A nanobody against a maleylpyruvate isomerase family protein

The surface this nanobody covers is a patch of helices, short strands and loops on a maleylpyruvate isomerase family protein from a Chloroflexota bacterium. It mixes hydrophobic side chains with histidines, glycines and charged groups. All structures and binding effects described here are computed, and none has been checked by experiment.

Target sequence: MGSRAESLADKFEQAVAEFASTIERIPDEKWSAKGGSEGWTVAGVAQHVSGQFPLEMQYITAAAESKPMPSYSWDDINGMNESRAEKNSSASKADVLRELHEGAASTAAYVRGLSDEQLERTAALALAGGASVSAQQLIEGGVLIDHVLGHMKSLPS

Starting nanobody: QVQLVESGGGLVQAGGSLRLSCAASGSNISNYDMGWYRQAPGKQRDFLAVISFTGITIYADSVKGRFTISRDNAKNTAYLQMNSLKVEDTAVYYCAAGKIFGDSKLYWGQGTQVTVSS

The two are predicted to dock like this:
Amino acid sequence: MGSRAESLADKFEQAVAEFASTIERIPDEKWSAKGGSEGWTVAGVAQHVSGQFPLEMQYITAAAESKPMPSYSWDDINGMNESRAEKNSSASKADVLRELHEGAASTAAYVRGLSDEQLERTAALALAGGASVSAQQLIEGGVLIDHVLGHMKSLPS
Amino acid sequence: QVQLVESGGGLVQAGGSLRLSCAASGSNISNYDMGWYRQAPGKQRDFLAVISFTGITIYADSVKGRFTISRDNAKNTAYLQMNSLKVEDTAVYYCAAGKIFGDSKLYWGQGTQVTVSS
Repeated sequence: MGSRAESLADKFEQAVAEFASTIERIPDEKWSAKGGSEGWTVAGVAQHVSGQFPLEMQYITAAAESKPMPSYSWDDINGMNESRAEKNSSASKADVLRELHEGAASTAAYVRGLSDEQLERTAALALAGGASVSAQQLIEGGVLIDHVLGHMKSLPS
Repeated sequence: QVQLVESGGGLVQAGGSLRLSCAASGSNISNYDMGWYRQAPGKQRDFLAVISFTGITIYADSVKGRFTISRDNAKNTAYLQMNSLKVEDTAVYYCAAGKIFGDSKLYWGQGTQVTVSS
């Protein structure tokens, strides 16, 4: 409800819109080719972003709602990501765009509804050596907004 | 394929300050989150700070308010300003590059020793 949550949701929606536009411009012949530093096809990178919102929401809700934080190791995360990228190495652009928009709409609605107090709540993040991280830090950083932007940089322009 | 080299460590009295540098080569850090970790003898490596490629920062509670992470993409370098140092800050400090909260392998420097005397 606060203006801070509204601003974060707007930034996220903008990042997603830029990602979607980038995907839409990628020629079909490049879609199945290897992408950037991830070592996956462009389709795999794109689907990784469009399909990750449920896991990302687990981290964000844990902080904002004082629930247990997922305790995955980096080996766990890397293994799951590699498996999913291989499975989705030829995911269709249309399916990725649909998944992206549906997941982003649900995620943005959740973020927009957070109070300032919820944004400031913290939880211990195993991926950061147990560091306390706030819901706002997760949303702005590599879990949500910067996750979209970071992977977008590895896509063909 | 980024290589990282830390510098700026040394001996400092409690209450003092040090500035660590992490010079990168082989890749431009503009695409990486940059992080700092430390490891004291007999302990595991602890997270201290990360600055995302867009400038968002996260700090461990133990250093919040005393340490400041920053980056200079033009110089391909990340920094850790350490103020109000305590004996318990004595450790080898490591720079890391990657997607700290994302999904990529981290690249590590060789470390620089910081020793805080009382």

Residues are numbered sequentially along each chain, without an antibody numbering scheme. Each mutant is built from and compared with the template, meaning the best design so far.

Q: What does I58Q, in the binder's CDR2, do to the starting design?

A: It is predicted to weaken binding greatly. Binder I58 rests against target V133, whereas the glutamine mutant cannot be placed on the target with confidence. A polar amide probably makes a poor partner for that valine. The starting design remains the template.

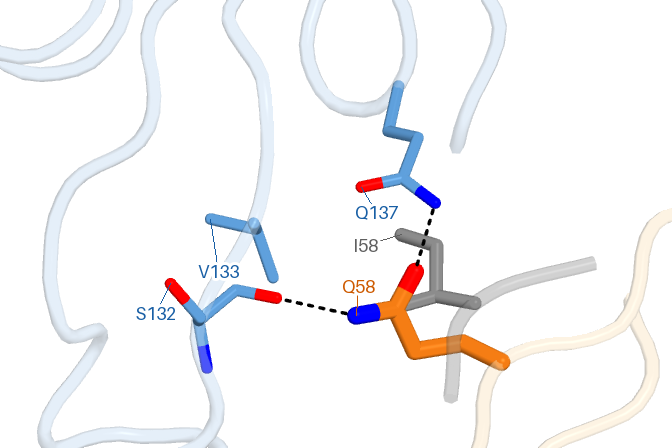
I58Q beside target S132, V133 and Q137, with the old side chain gray, the new one orange and target residues blue. Dashes in these pictures mark polar contacts in a single prediction; the text follows the consensus of the predictions, so the two can differ.

Q: How does the CDR2 pair F53Y and I56T fare?

A: By the model, this mutant is far less likely to bind. In the template, F53 lies against target D146, L149, G150 and K153, and binder I56 meets target E140. Both mutations add a hydroxyl, which may be costly to bury, but there is no reliable pose to inspect and neither can be blamed alone. Both are dropped.

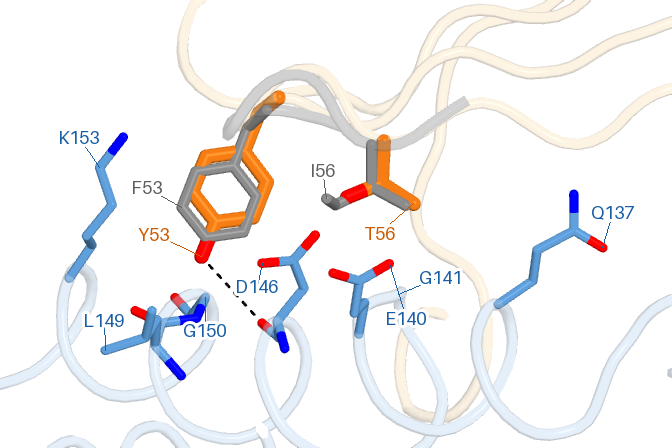
F53Y and I56T with target Q137, E140, G141, D146, L149, G150 and K153.

Q: What happens with F53I alone?

A: The modelled interface improves. Isoleucine keeps the contacts with target D146, L149 and K153 and gives up G150. Meanwhile binder S52 settles against target D146, and binder K99 against target H151. A hydrophobic side chain smaller than the ring may let its neighbours sit closer. F53I enters the template.

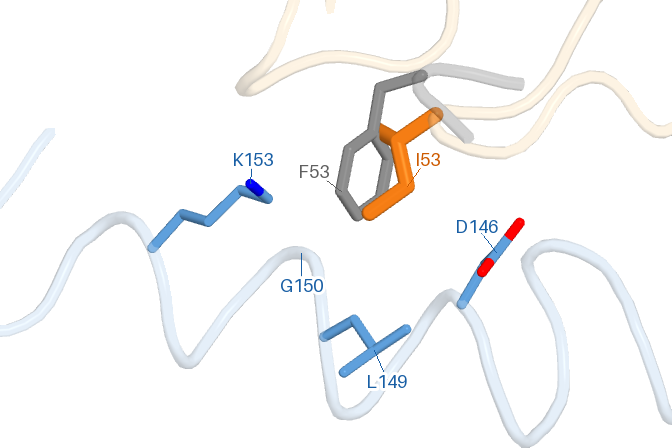
F53I with target D146, L149, G150 and K153.

Q: In CDR3, what is the effect of G102I?

A: The mutant is predicted to bind more weakly. The glycine only grazes target W74, I77 and N81, while isoleucine reaches target Y59, V143 and H147. Binder I56 gains target Q137, but binder S52 loses its close fit against target D146. The added contacts may come at the expense of a loop shape that glycine allows. G102 stays.

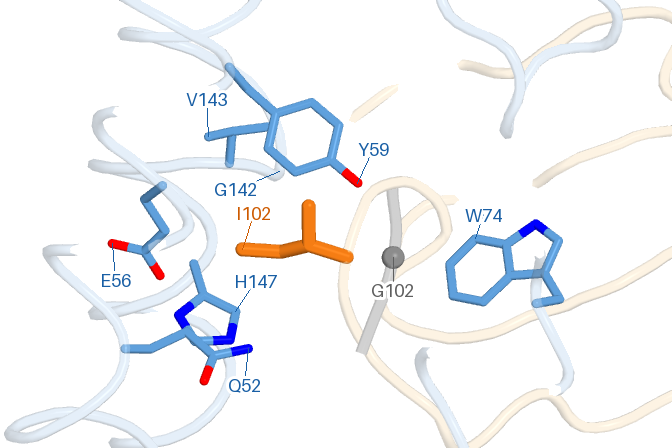
G102I with target Q52, E56, Y59, W74, G142, V143 and H147.

Q: What follows from T54S, which removes a methyl group in CDR2?

A: It is predicted to strengthen binding. Serine keeps the backbone and side-chain hydrogen bonding with target D146, though it loses threonine's packing there. Binder I56 gains target Q137. Binder F101 gains a backbone hydrogen bond with target H48 and contact with Y59 while leaving L125 and G142, and binder K99 leaves target H151. The hydroxyl seems to be the useful part, and removing the methyl may let the loops resettle. T54S is carried forward.

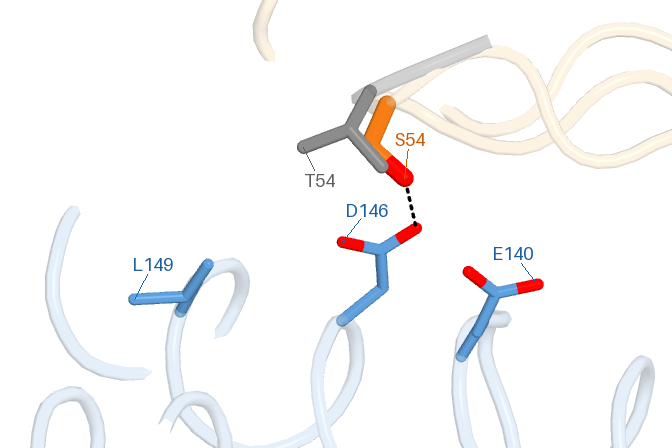
T54S with target E140, D146 and L149.

Q: And S54H at the same position?

A: The modelled interface deteriorates sharply. Serine hydrogen-bonds to target D146, but with histidine no dependable complex emerges. Since threonine and serine both make that bond, the site probably calls for a small hydroxyl side chain and has little room for a ring. The template keeps S54.

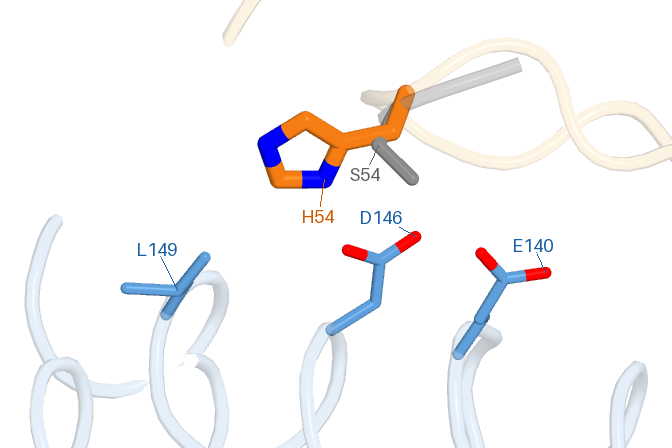
S54H with target E140, D146 and L149.

Q: What do I56V in CDR2 and F101L in CDR3 do together?

A: The mutant is predicted to bind more tightly. Valine touches target Q137, E140 and G141, just as isoleucine does. Leucine retains target Y59, I77 and V143, gives up L127 and H147, and adds a backbone hydrogen bond with Q52 to those with H48 and N81. Binder I100 now meets target L127 and V143, and binder S52 meets target G141, although binder K64 loses its bond to the backbone of target S132. Smaller hydrophobic side chains may seat the loops better, but the credit cannot be divided. Both mutations join the template.

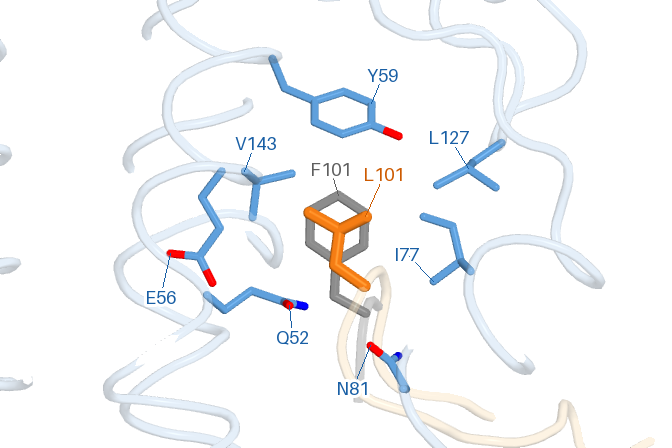
F101L with target Q52, E56, Y59, I77, N81, L127 and V143.

Q: How does the template respond to S52F in CDR2 with L101H in CDR3?

A: Predicted binding is much weaker. Phenylalanine lies against target G141 and G142 but loses serine's hydrogen bond to target D146. Binder I53 leaves target D146 and L149, and binder D33 ends up near the like charge of D146. Histidine trades target Y59 and I77 for G142 and H147 and loses the backbone bonds with H48 and Q52. Either mutation could be responsible, and neither is kept.

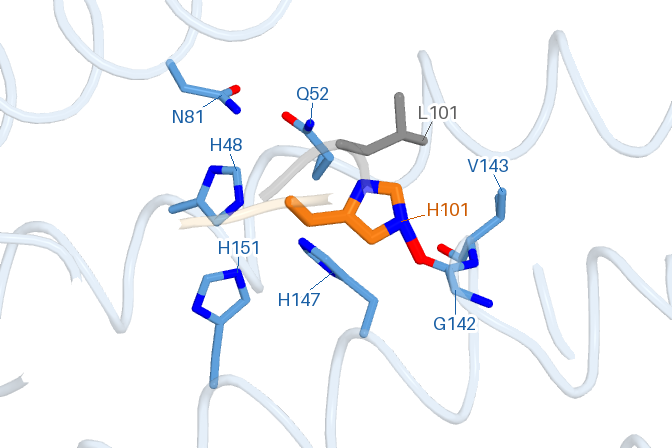
L101H with target H48, Q52, N81, G142, V143, H147 and H151.

Q: What comes of K99T in CDR3?

A: The model makes this mutant far less likely to bind. Lysine stretches along target G150 and H151 and hydrogen-bonds to S37, whereas threonine only brushes target H147, G150 and H151. Binder I53 also loses target L149, and binder I100 loses target W74. New contacts, including a bond from binder D103 to target H48, do not compensate. Lysine's reach appears to matter, and K99 stays.

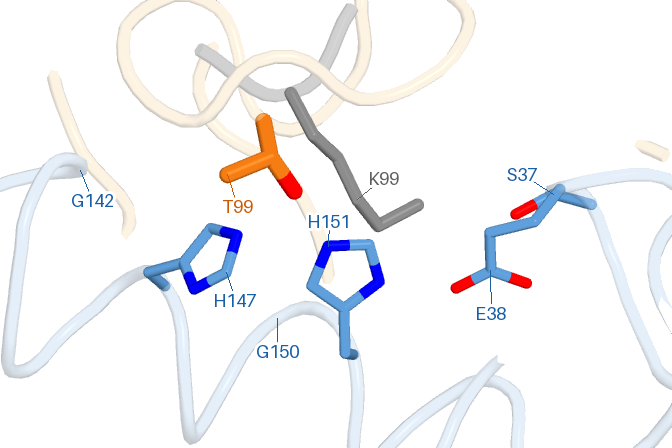
K99T with target S37, E38, G142, H147, G150 and H151.

Q: Back in CDR2, what does I53V do?

A: It is predicted to weaken binding greatly. Valine still touches target D146 but no longer reaches L149, and binder I100 loses target L127 and V143. Given the earlier result with phenylalanine, this suggests a narrow size preference: long enough to meet the target's leucine, without an aromatic ring's bulk. I53 is retained.

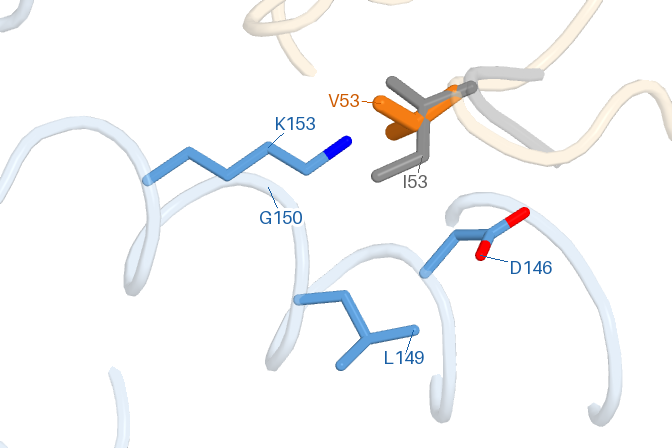
I53V with target D146, L149, G150 and K153.

Q: How does G102V fare in CDR3?

A: The modelled interface deteriorates severely. In this template the glycine makes a backbone hydrogen bond with target H151, which valine exchanges for contact with target G142, V143 and H147. Binder S104 gains target W74 and N78, but binder S52 loses its packing on target G141 and D146, and binder K99 its bond to target S37. As with isoleucine, a branched side chain seems to displace the loops. Glycine stays.

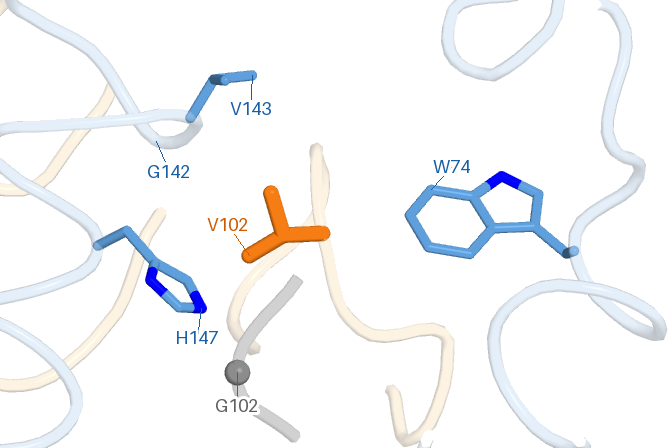
G102V with target W74, G142, V143 and H147, the old binder laid onto the new pose.

Q: What is the result of S52Y by itself?

A: This mutant is predicted to bind far more weakly. Tyrosine rests on target G141 and G142 without serine's bond to target D146. As in the S52F mutant, binder I53 leaves target D146 and L149, and binder D33 sits close to D146. Binder V56 also loses target G141. An aromatic ring here appears sufficient to disrupt CDR2's fit, and the template is unchanged.

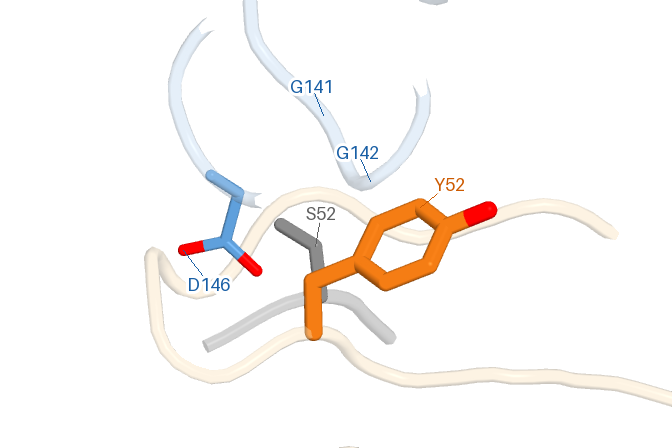
S52Y with target G141, G142 and D146.

Q: What happens when I53E puts a charge in CDR2?

A: Binding becomes much less likely, by the model. Glutamate forms a salt bridge with target K153 but gives up isoleucine's contacts with target D146 and L149. Binder S52 fits less closely against D146, binder K99 loses target S37, and binder I100 loses target L127. The salt bridge probably cannot repay the lost hydrophobic contact, especially near the target's aspartate. I53 remains.

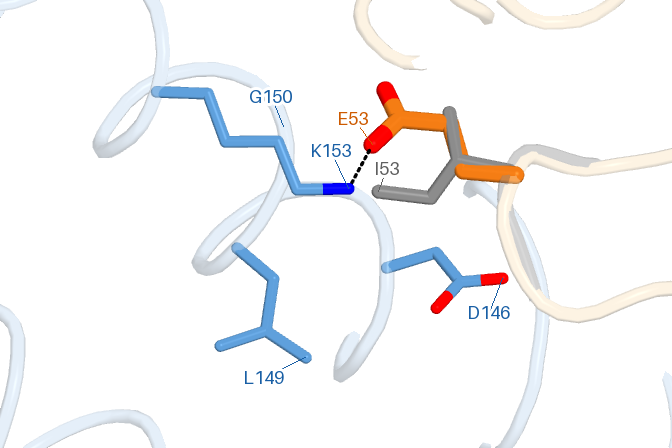
I53E with target D146, L149, G150 and K153.

Q: What about S52A together with L101K?

A: The pair is predicted to weaken binding drastically. Alanine lacks the hydroxyl that bonds to target D146, and lysine brings a charge where leucine meets target Y59, I77 and V143. Either could be costly, but the mutant's placement is too uncertain to tell. Both mutations are discarded.

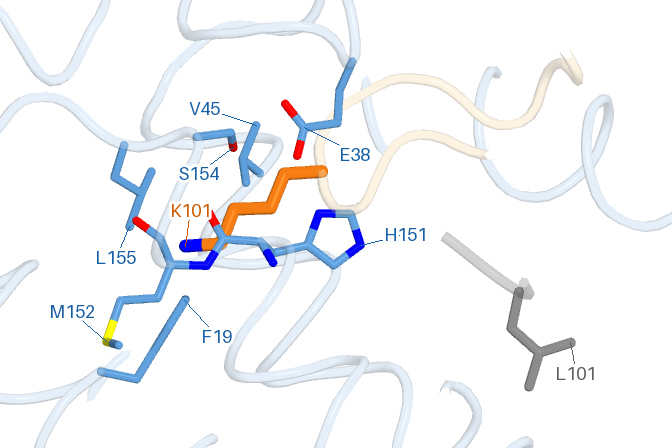
L101K, with the mutant laid onto the earlier design's pose and target F19, E38, V45, H151, M152, S154 and L155 drawn.

Q: What does L101Q do alone?

A: The mutant is predicted to bind more weakly. Glutamine keeps the contact with target V143 and the backbone bond with N81, and adds a hydrogen bond to the backbone of V143. However, it loses target Y59 and I77 and the backbone bonds with H48 and Q52, while binder I100 leaves target L127 and V143. This patch seems to prefer a nonpolar side chain, and L101 stays.

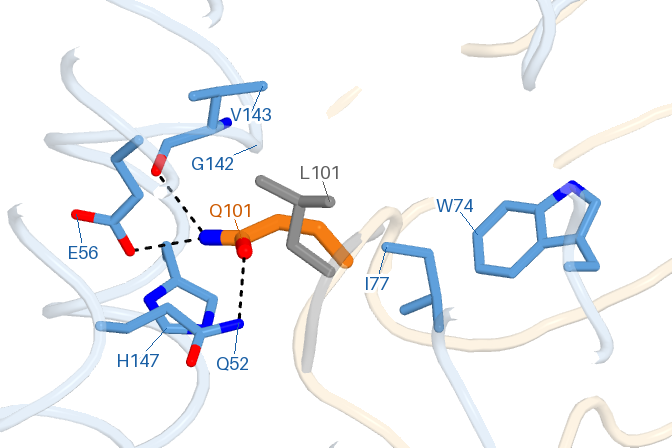
L101Q with target Q52, E56, W74, I77, G142, V143 and H147.

Q: In CDR1, what is the effect of D33T?

A: The modelled interface deteriorates greatly. Aspartate only skims target G142, and threonine makes no consistent contact, so the local contacts do not explain the result. Elsewhere binder N31 gains packing on target K153, while binder S52, K99 and I100 lose contacts with target D146, S37 and L127 respectively. D33 may support the neighbouring loops indirectly, and it is kept.

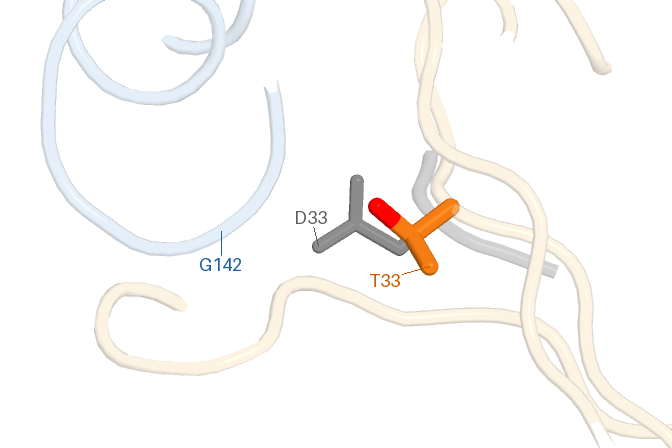
D33T with target G142.

The best design overall carries F53I, T54S, I56V and F101L. By the model it is far more likely to bind than the starting nanobody, and its interface is predicted with confidence.

Final nanobody: QVQLVESGGGLVQAGGSLRLSCAASGSNISNYDMGWYRQAPGKQRDFLAVISISGVTIYADSVKGRFTISRDNAKNTAYLQMNSLKVEDTAVYYCAAGKILGDSKLYWGQGTQVTVSS

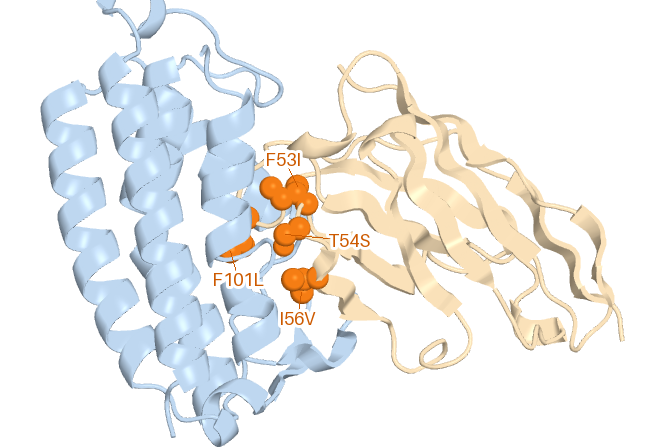
The whole final complex, with the target pale blue, the binder pale orange and the side chains that differ from the start as orange spheres.

The predictions favor a compact CDR2 gathered around target D146. Binder S52 and S54 supply small hydroxyl side chains that bond to it, and I53 between them has the size to reach target L149. Hydrophobic residues extend the interface: binder V56 against target Q137, E140 and G141, binder I58 against target V133, and framework F47 against target A128 and A131.

In CDR3, they favor a long lysine at 99 reaching target S37, and aliphatic residues at 100 and 101 against target Y59, W74, I77, L127 and V143. Glycine is preferred at 102, within a stretch that makes backbone hydrogen bonds with target H48, Q52, N78, N81 and H151. In CDR1, D33 is worth keeping despite its slight contact.

The predictions argue against rings at binder positions 52 and 54, a shorter or acidic residue at 53, glutamine at 58 or 101, threonine at 99, and branched side chains at 102. On this surface, a new contact is expected to be a poor trade when it loosens the fit around target D146 or unseats CDR3.